# Side-chain changes in a minibinder against TusB/DsrH

The target is the sulfur relay protein TusB/DsrH from Gammaproteobacteria.

Target sequence: MSLVSEGTLHCLSASPGSPVARRLLTQVDGGQPVLLLGRAVILAAASHPDLPQWIASGAALYALEEDLQAYAVSEPGPGVTRASYADWVALSERYPTQTLWR

Starting binder sequence: EEEEEEEEEAAREAIRALNRWYDEYLEQGNKEQLLRLLRFHRRQIGRAIRRLRRARRRSRRERRMLRRLRELFERVQELIEELEEIIEEEEQ

Backbone model:
């Protein structure tokens, strides 16, 4: 049994609520990983109005710690995993296909 | 100081992981996708650097973060240049 999932890592850098982000939300299945980068990390704030929909979708949400700090998101919601760039690399090894949503 | 050491080790770990990932991905032969991924992450790192540099005053922690991001940016750029050469040589 391979440890490599045949699934896709979804990398979102578009603003929360943008048409691109909404399209991704309609396409994720439960358990699929979504890595938030750049301005998308604003979605990770515990108070962000769109976060409940993303949690309800069942997506496994990750947010780059470096971008969280750069965008001043100090309190990510409990459904969001903080990820370093090393964690992004580990995710990339686990999910060999990546789709960029920008 | 303990936080500083942890941050520096994490940065070195990120570079080592990036190098390993690049080498493994290159062995798989999907060079076009690898180049797109590297360029994407270079762009995101660059945006983070610019946001931190626009601050009028930066804390010691923010200066360390900026240094780490610059190091990561430089490494990603080196890998992009290497990959571009490999692709160009294969097209000849």
């Amino acid at each position: 049994m391979s440890l490599v999932s045949e699934g896709t890592l979804h990398c979102l850098s578009a603003s929360p609520g943008s048409p691109v982000a909404r399209r991704l939300l309609t396409q994720v299945d439960g358990g699929q990983p979504v890595l938030l980068l750049g301005r998308a990390v604003i979605l990770a704030a515990a108070s962000h109005p769109d976060l409940p929909q993303w949690i309800a979708s069942g997506a496994a949400l990750y947010a780059l710690e470096e971008d969280l700090q750069a965008y001043a998101v100090s309190e990510p919601g409990p459904g969001v995993t903080r990820a370093s760039y090393a964690d992004w690399v580990a995710l990339s090894e686990r999910y060999p296909t990546q789709t960029l949503w920008r | 100081e303990e936080e500083e050491e942890e941050e520096e080790e994490a940065a070195r770990e990120a570079i080592r992981a990036l190098n390993r990932w690049y080498d493994e991905y290159l062995e798989q032969g999907n060079k076009e996708q690898l180049l797109r991924l590297l360029r994407f992450h270079r762009r995101q790192i660059g945006r983070a650097i610019r946001r931190l540099r626009r601050a009028r005053r930066r804390s010691r922690r923010e200066r360390r973060m900026l240094r780490r991001l610059r190091e990561l940016f430089e490494r990603v750029q080196e890998l992009i240049e290497e990959l571009e050469e490999i692709i160009e040589e294969e097209e000849q």

All structures and binding effects here are model predictions, and experiments might show something different.

## The nonpolar face of binder helix 2

Q: With L to F at position 37, is the mutant a stronger or weaker binder than the starting design?

A: Weaker, by prediction. The binder's L37 rests against target Q98 and L100. The mutant cannot be placed reliably on the target, so a lack of room for the ring is only an inference. The starting sequence remains the working design.

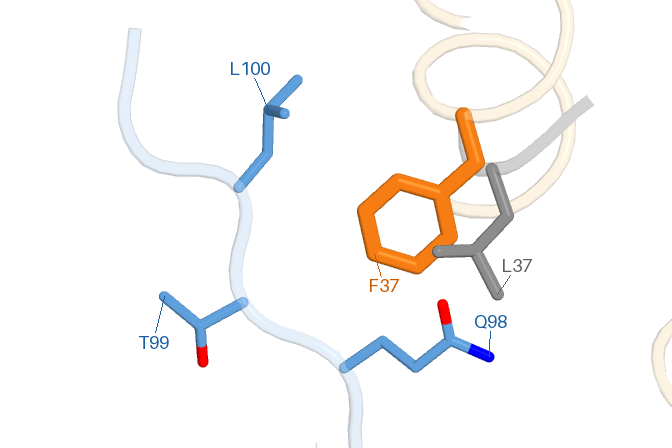
L to F at position 37, with the old side chain gray, the new one orange, and target Q98, T99 and L100 blue. Dashes in these pictures mark polar contacts in a single prediction; the discussion ignores those that don't recur across predictions.

Q: Is predicted binding lower or higher after I to F at position 45?

A: Lower. The binder's I45 lies against target Y85. Two aromatic rings can pair well, but this spot may suit a more compact side chain. The mutant's pose is too uncertain to tell, and I45 stays.

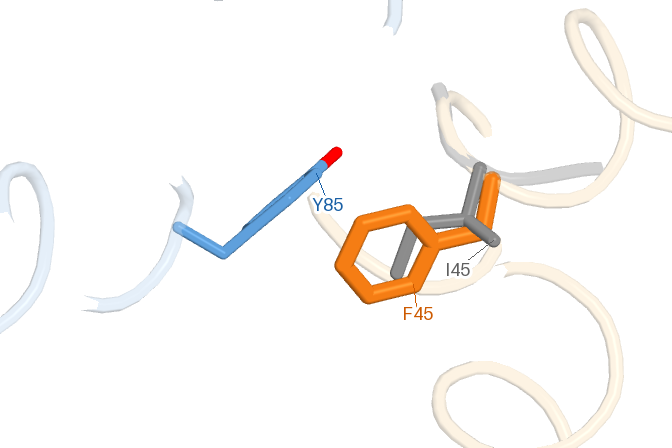
I to F at position 45 beside target Y85, with the mutant laid onto the earlier pose.

Q: Would Y to H at position 25, together with F to Q at position 40, hurt how the binder sticks?

A: Yes, it is predicted to hurt badly. The binder's Y25, on helix 1, only grazes target P96, while its F40 nestles among target C11, S13, L37 and L100. Polar glutamine probably suits that largely nonpolar patch poorly, but no dependable pose emerges and the two changes cannot be separated. Both are dropped.

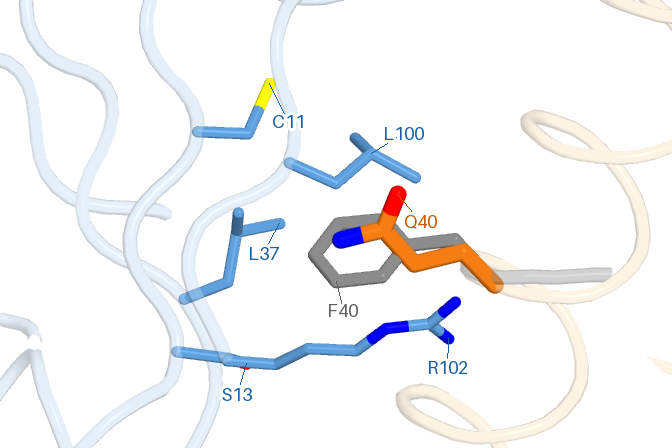
F to Q at position 40, laid onto the earlier pose, with target C11, S13, L37, L100 and R102.

Q: What is the verdict on F to W at position 40: tighter, looser or the same binding?

A: Much looser, as modelled. Tryptophan is still aromatic, so the patch around target L37 and L100 seems to care about size and shape too. The new contacts cannot be read with confidence, and the binder keeps F40.

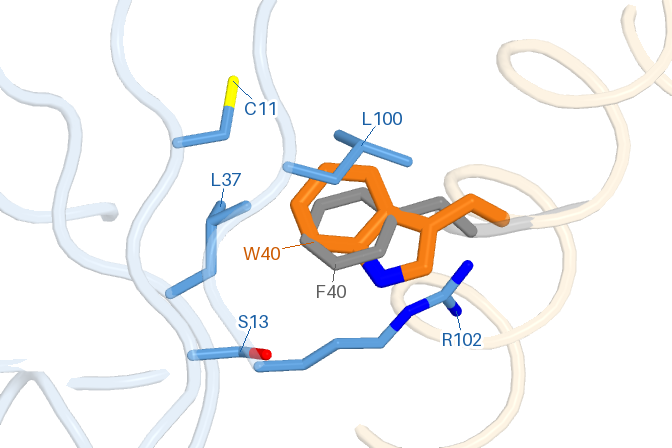
F to W at position 40, with target C11, S13, L37, L100 and R102.

Q: Does F to I at position 40, with M to L at position 65, hurt or help predicted binding?

A: It hurts. Isoleucine is nonpolar but may cover less of the target patch than a flat ring does. The binder's M65, on helix 3, touches target E66 and Q69, so either change could be responsible. The mutant has no trustworthy pose, and neither change is kept.

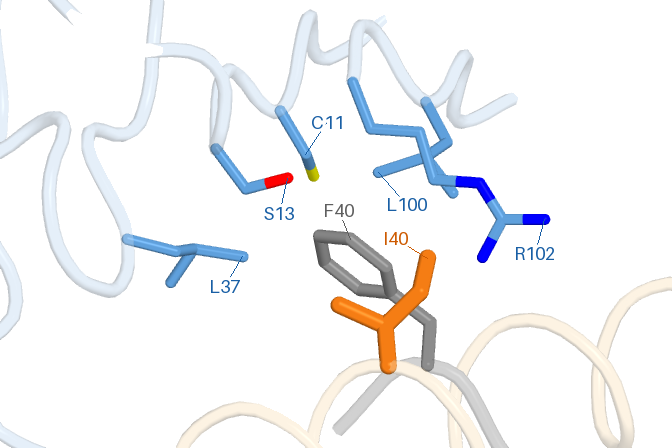
F to I at position 40, with target C11, S13, L37, L100 and R102.

## Around target W88, E93 and Q98

Q: Does E to R at position 24 make a stronger or weaker binder than the working design?

A: Stronger, by prediction. On helix 1, the binder's E24 puts a negative charge near target E93. Arginine instead hydrogen bonds to that residue's backbone, so a likely repulsion becomes an attraction. Binder A14 and R51 also pick up contacts with target A86 and A70, respectively. This mutant becomes the working design.

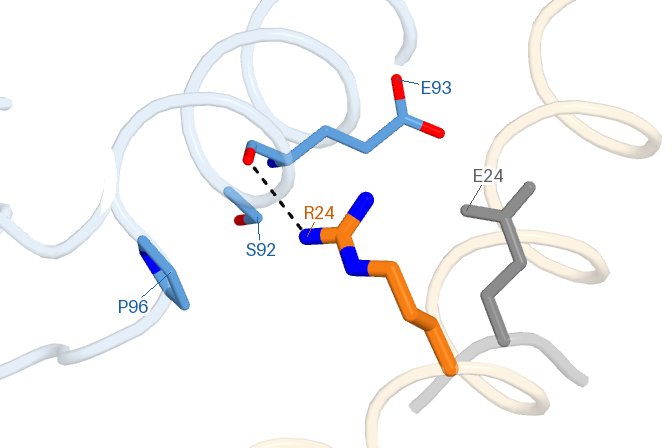
E to R at position 24, with target S92, E93 and P96.

Q: Is computed binding lower or higher after H to L at position 41?

A: Lower. The binder's H41, on helix 2, both touches target W88 and hydrogen bonds to it. Leucine lies against target Y85 and W88, but its side chain cannot make that bond, which plausibly explains the decline. A hydrogen bond from binder E62 to target Q69 also disappears. H41 stays.

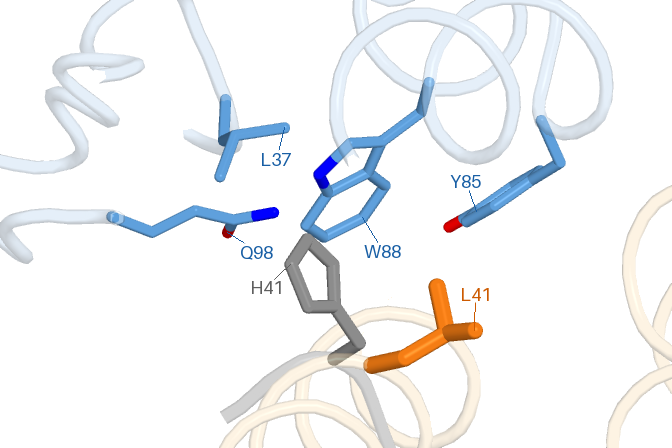
H to L at position 41, with target L37, Y85, W88 and Q98.

Q: Would Q to H at position 33 hurt the binder's hold on the target?

A: No, the prediction is for no real effect. From this helix 2 position, glutamine and histidine both hydrogen bond to the backbone of target Q98, apparently doing the same job. The working design is unchanged.

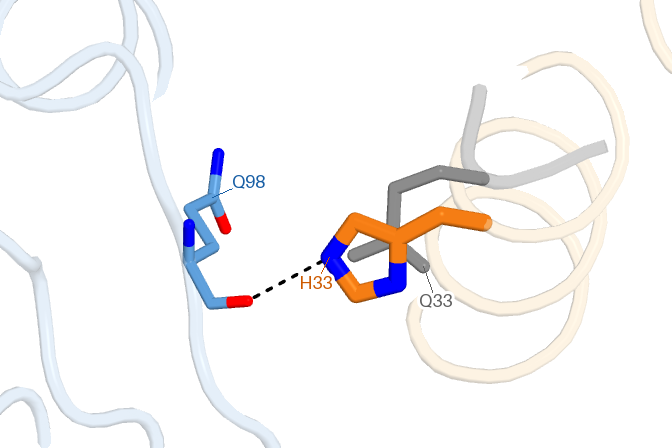
Q to H at position 33 beside target Q98.

Q: Tighter, looser or the same: what follows from Q to H at position 33 plus L to I at position 37?

A: Tighter binding is predicted. Binder H33 keeps the bond to the backbone of target Q98, and binder I37 touches that residue while giving up target L100. Since histidine alone makes little difference, isoleucine appears to supply the gain, alone or in partnership with it. The contacts do not show why. Both changes are carried forward.

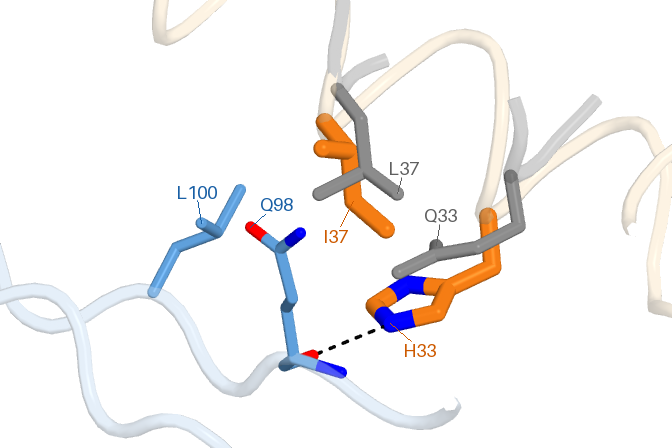
L to I at position 37 and Q to H at position 33, with target Q98 and L100.

## Binder helix 3 and the middle of helix 2

Q: Does R to E at position 68 hurt or help modelled binding?

A: It helps greatly. The binder's R68, on helix 3, only brushes target E66, and glutamate has no lasting target contact, so local contacts do not explain the result. Elsewhere, binder R24 gains a salt bridge to target E6, and binder R24 and Y25 meet target L3. Binder A17, F40 and R51 lose touch with target V89, C11 and Y71, respectively. The binder may be settling differently. E68 joins the working design.

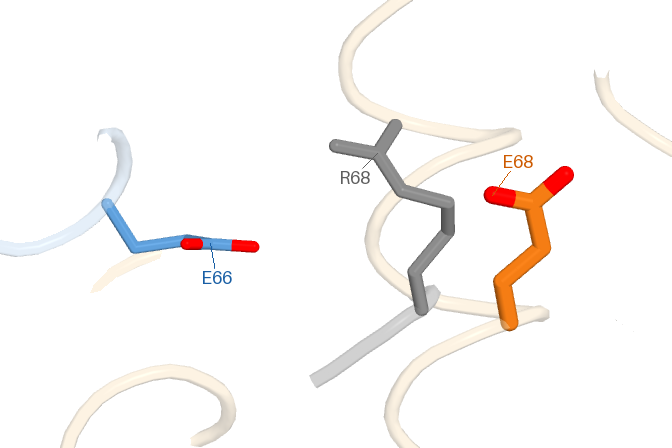
R to E at position 68 near target E66.

Q: Is the mutant with Q to E at position 44 a stronger or weaker binder than the working design?

A: It is expected to be weaker. The binder's Q44 leans on target L37, whereas glutamate touches and hydrogen bonds to target S13. The new bond may not repay the cost of drawing a charge out of water. Among other shifts, binder R20 loses its salt bridge to target E93. Q44 stays.

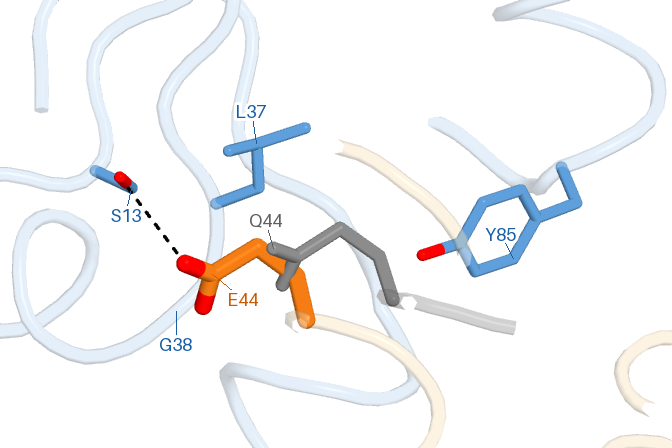
Q to E at position 44, with target S13, L37, G38 and Y85.

Q: After L to A at position 69, is predicted binding lower or higher?

A: Far lower. The binder's L69 reaches from helix 3 to target E66 and Y85, and the short alanine holds on to neither. That probably removes an important support. Distant contacts change too, including loss of the salt bridge between binder R24 and target E6. Leucine is retained.

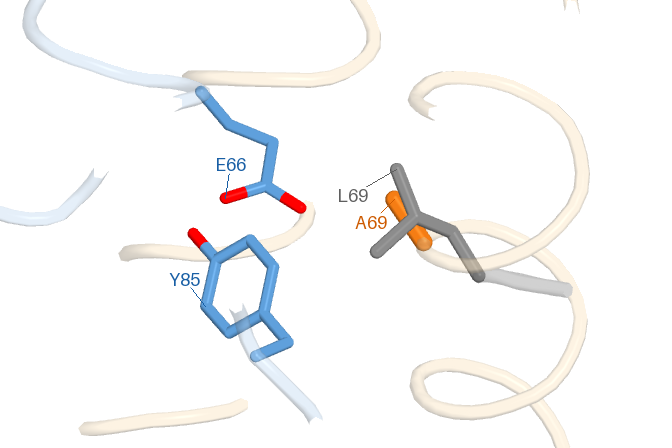
L to A at position 69, with target E66 and Y85.

## Binder helix 1 and its neighbours on helix 2

Q: Would Q to D at position 28 hurt how the binder sticks?

A: No, binding is predicted to be about the same. Both side chains touch target L3, suggesting some tolerance for length and charge here. New contacts from binder A17 to target E93 and from binder E62 to target Q69 bring no clear benefit. The working design keeps Q28.

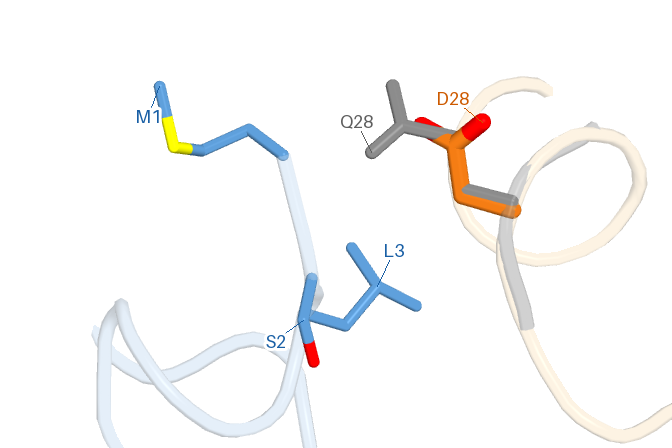
Q to D at position 28, with target M1, S2 and L3.

Q: What is the verdict on I to L at position 37: tighter, looser or the same?

A: Looser, as computed. Restoring leucine regains target L100, but binder R24 trades target L3 and E6 for the backbone of target E93, and binder Y25 moves from target L3 to P96. With binder H33 held constant, this isolates the advantage of isoleucine, whose shape may let helix 1 sit more favorably. I37 stays.

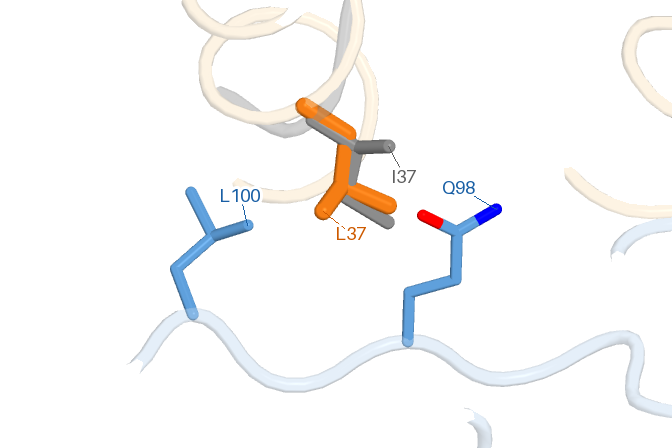
I to L at position 37, with target Q98 and L100.

Q: Does A to E at position 10, with R to Y at position 20, hurt or help predicted binding?

A: It hurts severely. Position 10 has no persistent target contact with either residue. Tyrosine at 20 still touches target E93 but cannot form arginine's salt bridge, and binder R24, Y25 and Q28 all leave target L3. The missing bridge is a plausible cause, although neither change is tested alone. Both are discarded.

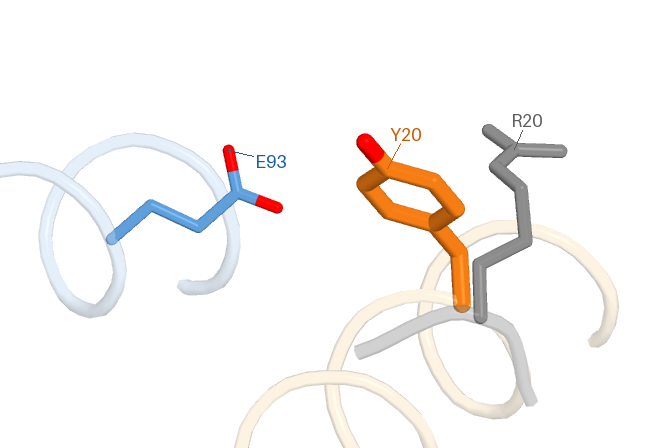
R to Y at position 20 beside target E93, with the old binder laid onto the new pose.

Q: Does A to K at position 10 give a stronger or weaker binder?

A: Neither; it is predicted to be on par with the working design. Alanine and lysine both lack a stable contact with the target, which fits a position outside the interface. A10 stays.

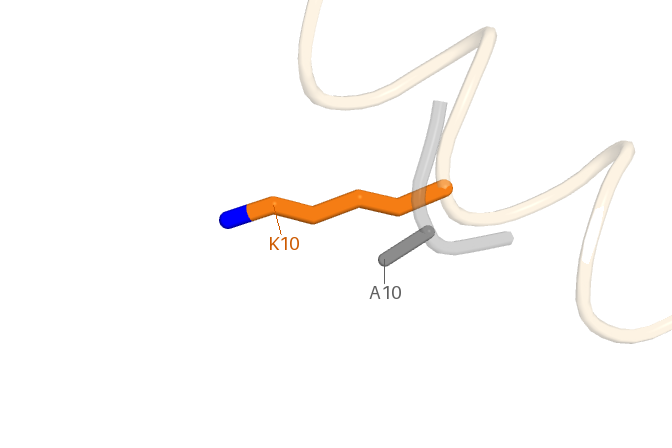
A to K at position 10, with no target residue close enough to draw.

Q: Is modelled binding lower or higher after A to G at position 14 plus H to Q at position 41?

A: Much lower. The binder's A14 sits against target A86, while glycine merely skims target V89 and tends to destabilize helices. Glutamine at 41 still touches target W88 but lacks histidine's hydrogen bonds to target W88 and Q98. Either change could contribute, and neither is kept.

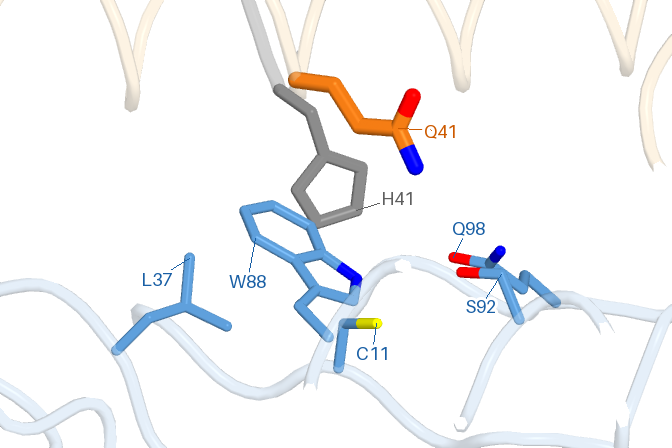
H to Q at position 41, with target C11, L37, W88, S92 and Q98.

## The whole interface

The best design carries E to R at position 24, Q to H at position 33, L to I at position 37 and R to E at position 68. It is predicted to bind far better than the starting design, and its interface is modelled with confidence.

Final binder sequence: EEEEEEEEEAAREAIRALNRWYDRYLEQGNKEHLLRILRFHRRQIGRAIRRLRRARRRSRRERRMLRELRELFERVQELIEELEEIIEEEEQ

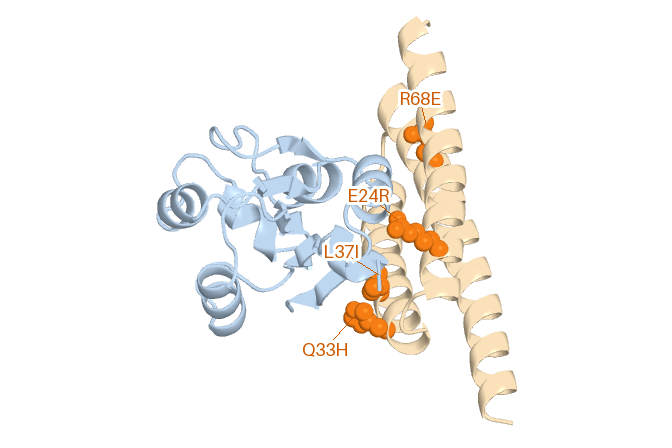
The final complex, with the target pale blue, the binder pale orange and the side chains that differ from the start as orange spheres.

On binder helix 2, the predictions favor closely fitted side chains: phenylalanine at 40 against target L37 and L100, and isoleucines at 37 and 45 against target Q98 and Y85. They also favor a hydrogen-bonding histidine at 41 and neutral glutamine at 44. At 33, either histidine or glutamine can bond to the target's backbone.

On binder helix 1, they favor arginines at 20 and 24, facing acidic target E93 and E6, though the evidence for 20 comes from a paired change. On helix 3, they favor leucine at 69 against target E66 and Y85, and glutamate over arginine at 68 for reasons the contacts leave open. Binder positions 10 and 28 show some tolerance.

The predictions argue against aromatic bulk at binder positions 37 and 45, a larger ring at 40, losing the hydrogen bonding at 41, negative charge at 24 or 44, and trimming 69 to alanine.